# A nanobody against an LprI-like protein

An aspartate on a target helix faces both CDR2 and CDR3, two of the binding loops of a 121-residue nanobody. The target is a lysozyme inhibitor LprI-like N-terminal domain-containing protein from Rhodobacterales. All structures here are computed, so every effect on binding is a prediction rather than a measurement.

Target sequence: MTRGMMIAFALVATAAGADEEFVFHDALVQQCYDNATSGKSQDCVGSAADLCMAQNEGGWSTYGMNFCIGEEFAWWDAVLNREYQRVMAASKQVDTEMAGMQVPSVAGALRDMQRAWIGFRDGTCLYEVSQWSNGTGAGPAHAGCMMRLTAEQALYLAGEGHTQ

Starting nanobody: QVQLQESGGGLVQAGGSLRLSCAASGRTSSIGVMGWFRQAPGTEREFVAAIRLALDITYYADSVKGRFTISIDKAKNTVYLQMNSLKPEDTAVYYCAARDAFSRSAMFQYWGQGTQVTVSS

Backbone model:
């Protein structure tokens, strides 16, 4: 998967007179991840999308909001998938070490939790968007909900799967 | 329920300065982002500046960066827009806007009535 930071910087460098593509700064999402995983606040979730909307012409239109929020969502979704695979690998190792003991599977519990979480995220975001369903805000509302819940789960998993 | 009230608009000559204020009232503890938009006749509303109350992160449109400064007095729930080196193209109705901290939408939910800023050449 291409790293968005390199693509974002290249688009910034080539924006003179071009198609005015939106510039998104992946580095701000990385900084947010680094801060949140070092025990600092995760209040920075959404800040890269806000900058994208603020600094690009048309960023606060429906299309601009969907694009900018979608870029940060894609970043957190990639992290979620990466962290899930890392924690799953660690969980399977624990299960192997505990083979022959009558204890619940850690990998099985992780899988069941993540499946339940996907249902929770999708249901929550459908409920929240239903409150905007009479206007142009429904798309950005859904995208924002998906982005924030995915970031929270990615950060939760980032703290998991570490051996003693 | 959040209510926003702007003040500080007026007529000023090009190169001059104005300071806009926006006082928030009601359930202000839920507010996570406050900012300013503007709209000139016959145009779409455009972003000017915003501040995220957590971490005091500020954002500016390119057209105002370096000339405008957003700040907040959290104790008074009041956001300020210091507008320096004003140009005729800054002429617009300026709207204060706010978004809840726990809202998962990027949409600004609360809007003021607007205050007119007119910059004469």
């Amino acid at each position: 998967m291409t790293r968005g930071m390199m693509i974002a910087f290249a688009l910034v460098a080539t924006a003179a007179g071009a198609d005015e593509e939106f510039v998104f700064h992946d580095a701000l999402v990385q900084q947010c991840y680094d801060n949140a995983t070092s025990g600092k606040s995760q209040d920075c979730v959404g800040s890269a999308a806000d900058l994208c909307m603020a600094q690009n012409e048309g960023g606060w239109s429906t299309y601009g909001m969907n694009f900018c929020i979608g870029e940060e969502f894609a970043w957190w979704d990639a992290v979620l998938n990466r962290e899930y695979q890392r924690v799953m690998a660690a969980s399977k190792q624990v299960d192997t070490e505990m083979a022959g003991m009558q204890v619940p599977s850690v990998a099985g519990a992780l899988r069941d939790m993540q499946r339940a979480w996907i249902g929770f995220r999708d249901g929550t975001c459908l409920y929240e968007v239903s409150q905007w369903s009479n206007g142009t805000g429904a798309g950005p509302a859904h995208a924002g909900c998906m982005m924030r819940l995915t970031a929270e789960q990615a950060l939760y998993l980032a703290g998991e799967g570490h051996t003693q | 329920q959040v209510q926003l009230q702007e003040s500080g608009g007026g007529l000023v000559q090009a190169g001059g300065s104005l300071r806009l204020s926006c006082a928030a009232s009601g359930r202000t503890s839920s507010i996570g982002v406050m900012g300013w938009f503007r709209q000139a006749p016959g145009t779409e509303r455009e972003f000017v500046a915003a501040i995220r109350l957590a971490l005091d992160i500020t954002y500016y449109a390119d057209s105002v960066k370096g000339r405008f400064t957003i700040s907040i007095d959290k104790a008074k729930n009041t956001v300020y827009l210091q507008m320096n080196s004003l140009k005729p193209e800054d002429t617009a109705v300026y709207y204060c806007a706010a978004r809840d901290a726990f809202s998962r939408s990027a949409m600004f939910q609360y809007w003021g009535q607007g205050t007119q800023v007119t910059v004469s050449s």

Numbering is sequential along each chain, with no antibody scheme. The aspartate is target Asp50, which meets binder Arg52, Tyr59 and Arg99. Each mutant alters the nanobody and is compared with the reference, the best design so far.

## CDR2 and the Trp60 patch

Q: What does R52K do in CDR2?

A: Predicted affinity decreases. Binder Arg52 forms a salt bridge with target Asp50, rests against Ser47 and hydrogen-bonds to the backbone of Asp43 and Val45. The mutant cannot be placed reliably. Lysine keeps the charge but probably cannot replace arginine's spread of hydrogen-bond donors.

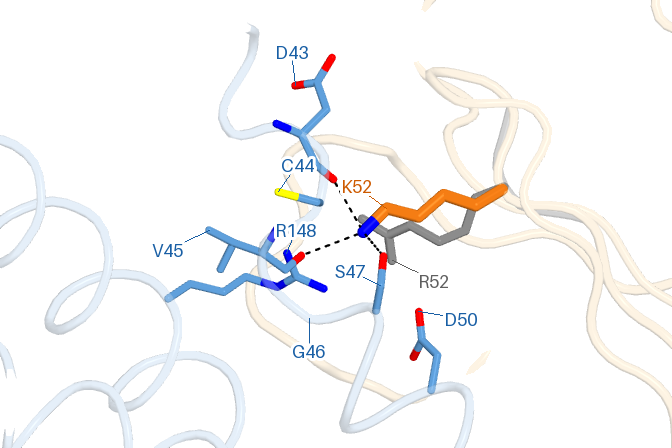
R52K near target Asp43, Val45 and Asp50, with the old side chain gray, the new one orange and target residues blue. These views use one predicted model apiece and draw its polar contacts as dashes; only those that persist from model to model count as bonds in the text.

Q: How does T58L, also in CDR2, fare?

A: It ranks higher and becomes the reference. Neither side chain keeps steady contact with the target, but binder Leu55 gains packing against target Asp43, so the benefit may be indirect.

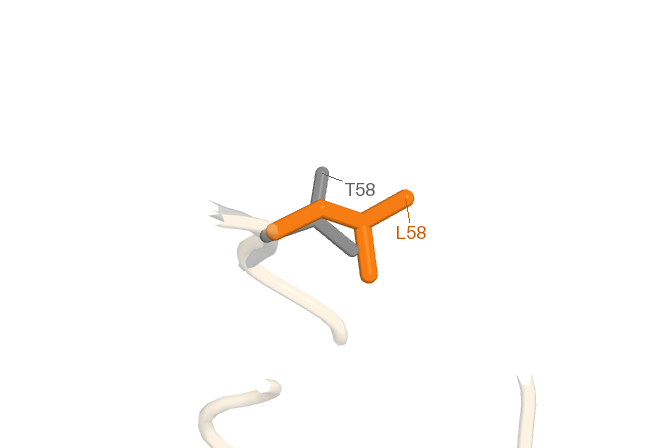
T58L, with no target residue close enough to draw.

Q: What follows from F108M in CDR3?

A: The predicted effect is negative. Methionine still touches target Trp60, but binder Arg52 loses its hydrogen bond to target Val45, and binder Ala106 loses contact with target Met53. The rigid ring may help seat the wider interface.

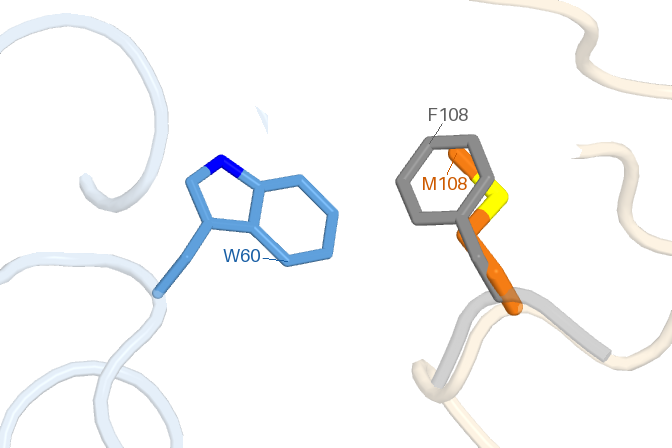
F108M beside target Trp60.

## Asp50 and its surroundings

Q: What does R52K do with T58L present?

A: It again ranks lower. No dependable binding geometry emerges, consistent with a need for arginine's reach across target Asp50 and the nearby backbone.

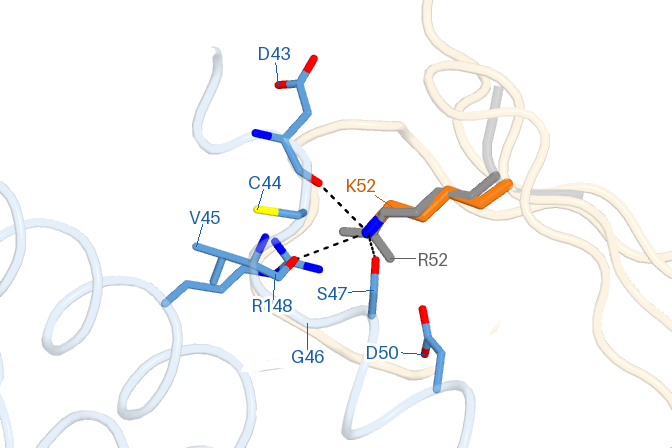
R52K near target Asp43, Val45, Ser47 and Asp50.

Q: What about L55I in CDR2?

A: Predicted affinity is essentially unchanged, and the reference keeps leucine. Both isomers lie against target Asp43 and Cys44, suggesting that this spot tolerates either branching pattern.

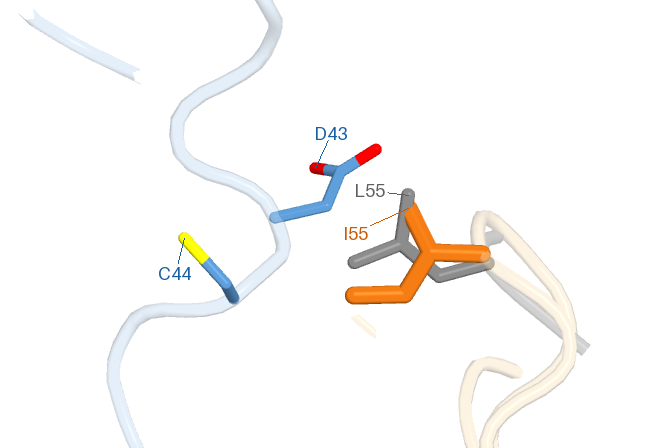
L55I beside target Asp43 and Cys44.

Q: How does R99Q in CDR3 compare?

A: Predicted affinity decreases sharply. Binder Arg99 forms a salt bridge with target Asp50, which neutral glutamine cannot reproduce. That loss may explain why the mutant's placement is uncertain.

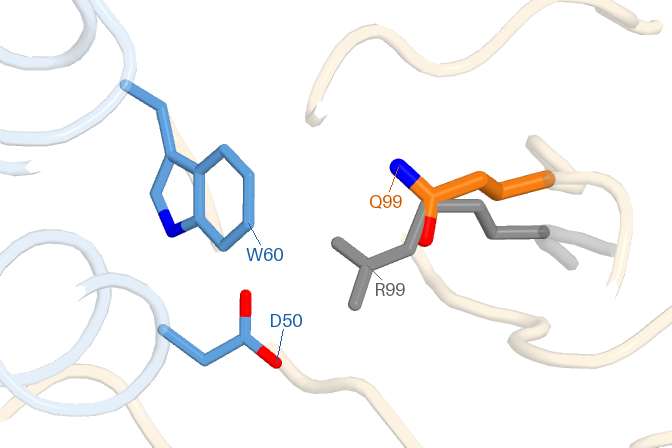
R99Q near target Asp50 and Trp60.

Q: What happens with A54Y in CDR2?

A: It is expected to reduce affinity. Alanine sits against target Asp43, whereas tyrosine only grazes it, and binder Ala106 loses contact with target Met53. The larger ring may shift the fit.

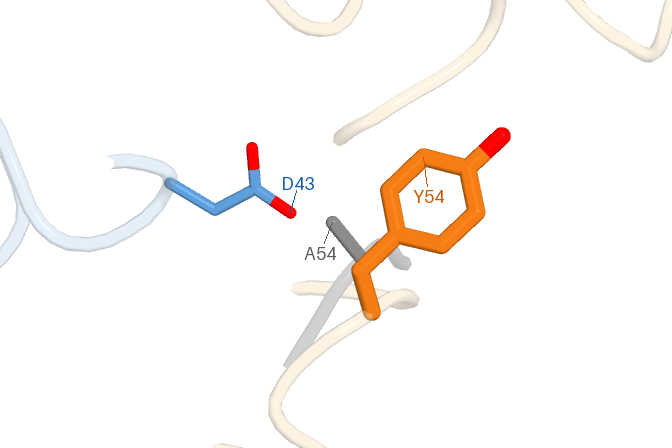
A54Y beside target Asp43.

Q: Where does R99H rank?

A: It ranks far lower, without a trustworthy bound model. Histidine is shorter than arginine and mostly uncharged at neutral pH, so it probably cannot maintain the salt bridge to target Asp50.

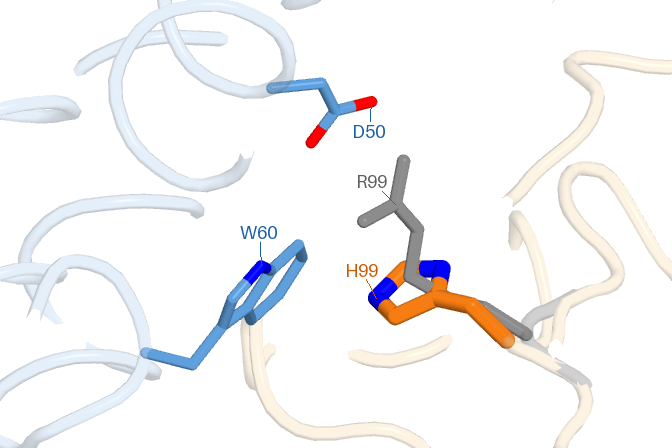
R99H laid onto the reference pose, near target Asp50 and Trp60.

Q: What is the effect of Y59D in CDR2?

A: It is predicted to destabilize the complex greatly. Binder Tyr59 hydrogen-bonds to the backbone of target Ser47 and covers Asp50, Leu51 and Ala54. The mutant has no clear docking position, plausibly because aspartate removes the ring and brings negative charge near Asp50.

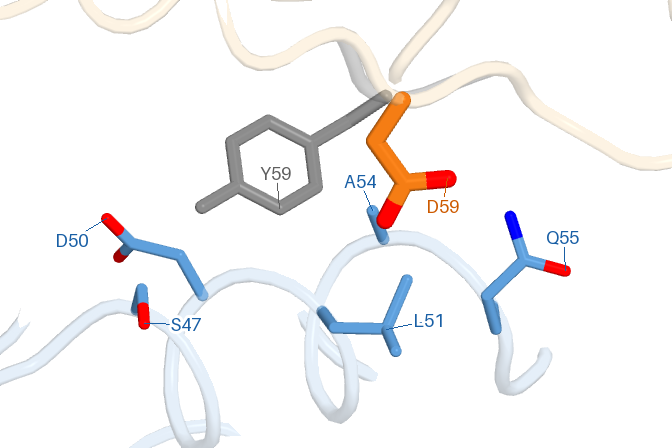
Y59D laid onto the reference pose, near target Ser47, Asp50, Leu51 and Ala54.

Q: And Y59R, with the opposite charge?

A: The predicted effect is strongly negative too, and the bound arrangement is again uncertain. Since both charges fare badly, tyrosine's ring packing and its hydrogen bond to target Ser47 are probably what matter.

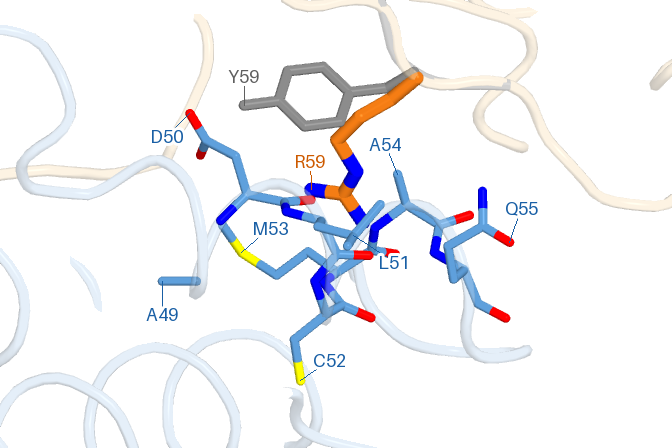
Y59R laid onto the reference pose, near target Asp50, Leu51 and Ala54.

## The Glu128 and Asp50 patches

Q: What does R104Y do in CDR3?

A: Predicted affinity increases, and the mutation joins T58L in the reference. Arginine makes a salt bridge with target Glu128 and a backbone hydrogen bond with Cys145. Tyrosine gives up both, keeps the packing against target Cys145, Arg148 and Leu149, and also lies against Thr124 and Glu128. A broad, neutral ring may suit this surface better than a positive charge beside Arg148.

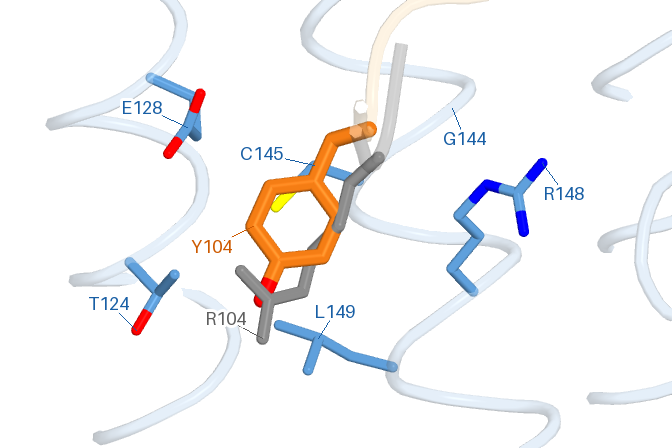
R104Y among target Thr124, Glu128, Cys145, Arg148 and Leu149.

Q: How does R99H fare in this background?

A: It is again expected to reduce affinity greatly, with no reliable placement. Binder Tyr104 apparently cannot compensate for losing the salt bridge to target Asp50.

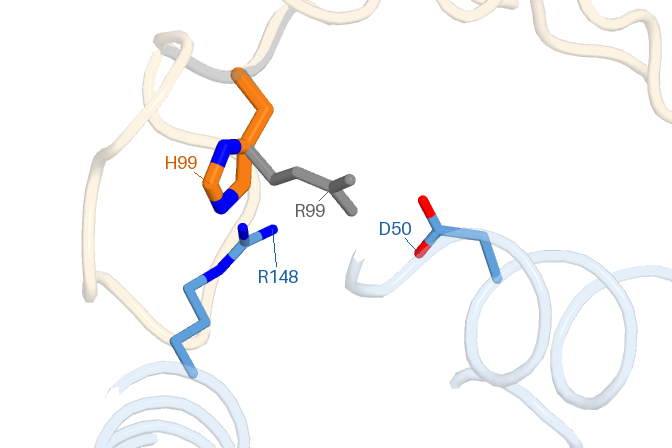
R99H laid onto the reference pose, near target Asp50 and Arg148.

Q: What about Y59R in the same background?

A: Once more it ranks far lower and cannot be docked with confidence. Flexible arginine seems a poor substitute for a flat ring along the target helix.

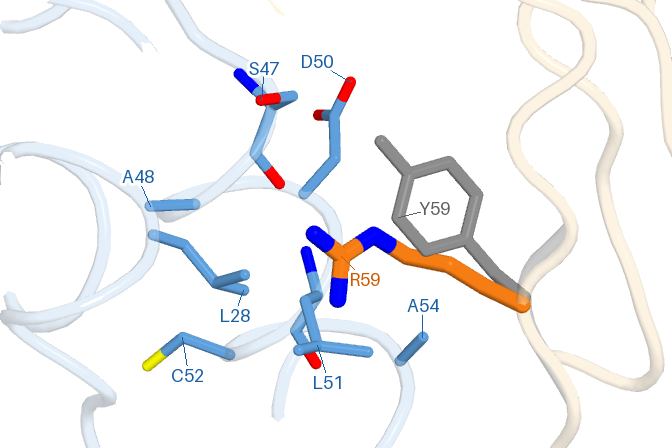
Y59R laid onto the reference pose, near target Ser47, Asp50 and Leu51.

Q: What follows from R52H?

A: Predicted affinity decreases steeply, and the binding geometry is unresolved. Histidine probably lacks both the charge to pair with target Asp50 and the reach to the backbone of Asp43 and Val45.

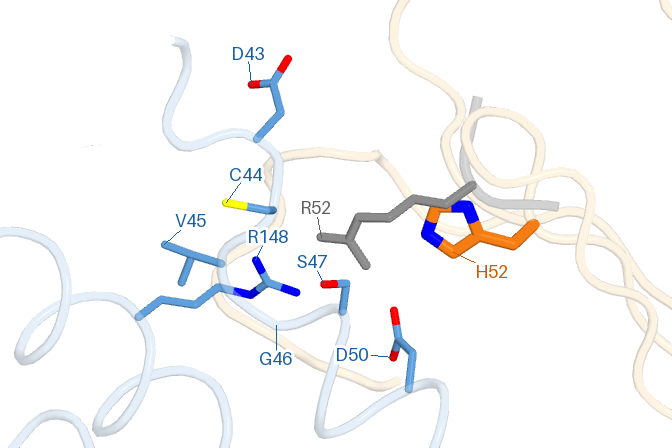
R52H near target Asp43, Val45 and Asp50.

## CDR3 against the helices

Q: How does A106L compare?

A: It is predicted to stabilize the complex and is carried forward. In the reference, binder Ala106 touches only target Ile69, while leucine also reaches Met53 and Met147. It likely fills hydrophobic space that a methyl group leaves open.

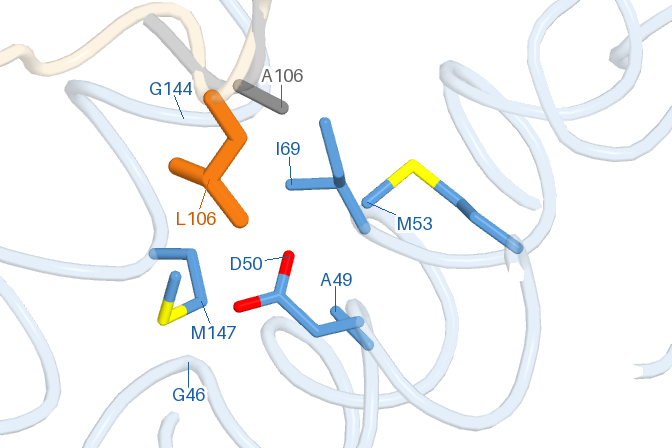
A106L among target Met53, Ile69 and Met147.

Q: What happens with S103L?

A: The mutant ranks lower. Serine and leucine both merely brush target Arg148, so the contacts do not explain the difference.

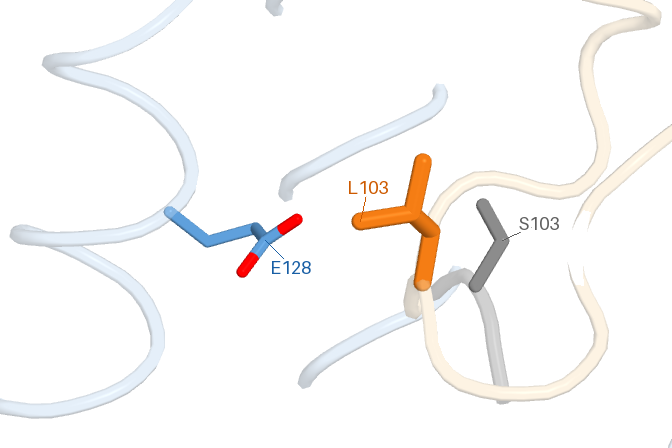
S103L near target Glu128.

Q: What does S105I do?

A: Its predicted effect is negative. Serine rests against target Ala141, while isoleucine finds no steady contact, although binder Tyr104 gains a backbone hydrogen bond with target Cys145. The branched side chain may force the loop to adjust.

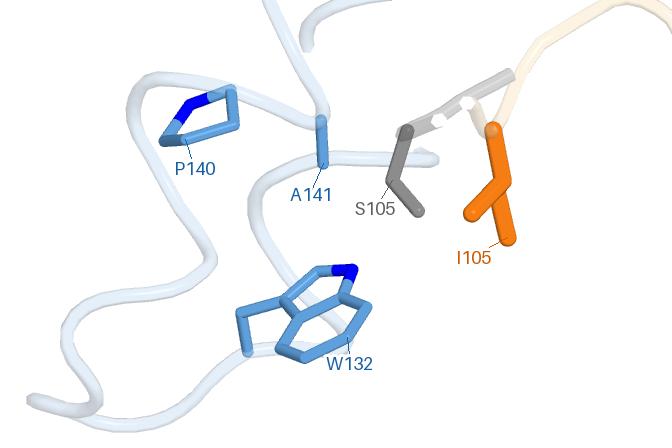
S105I near target Trp132, Pro140 and Ala141.

## The whole interface

The best design is T58L+R104Y+A106L. It ranks far higher than the starting nanobody, and its interface is predicted with moderate confidence.

Final sequence: QVQLQESGGGLVQAGGSLRLSCAASGRTSSIGVMGWFRQAPGTEREFVAAIRLALDILYYADSVKGRFTISIDKAKNTVYLQMNSLKPEDTAVYYCAARDAFSYSLMFQYWGQGTQVTVSS

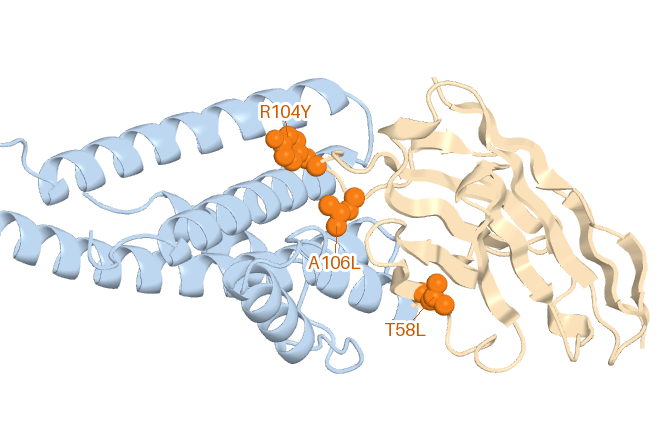
The final complex, with the target pale blue, the binder pale orange and the side chains of T58L+R104Y+A106L as orange spheres.

The predictions favor a binder that surrounds target Asp50 with Arg52, Arg99 and Tyr59. The arginines supply salt bridges, while Arg52 and Tyr59 also hydrogen-bond to the target backbone. Every replacement tried at these positions ranks lower, even lysine at 52.

Around that core, the models favor fitted packing: tyrosine at binder position 104 against target Glu128 and Arg148, leucine at 106 among target Met53, Ile69 and Met147, and phenylalanine at 108 against target Trp60. Leucine is preferred at binder position 58, perhaps indirectly, and 55 accepts leucine or isoleucine. Binder Phe37 and Phe47 also meet target Trp60, and binder Met107 lies against a patch including target Met65 and Trp132, but no mutant tests them.

Extra hydrophobic bulk is not favored everywhere. The predictions argue for keeping binder Ala54, Ser103 and Ser105 small and, above all, against disturbing the side chains that face target Asp50.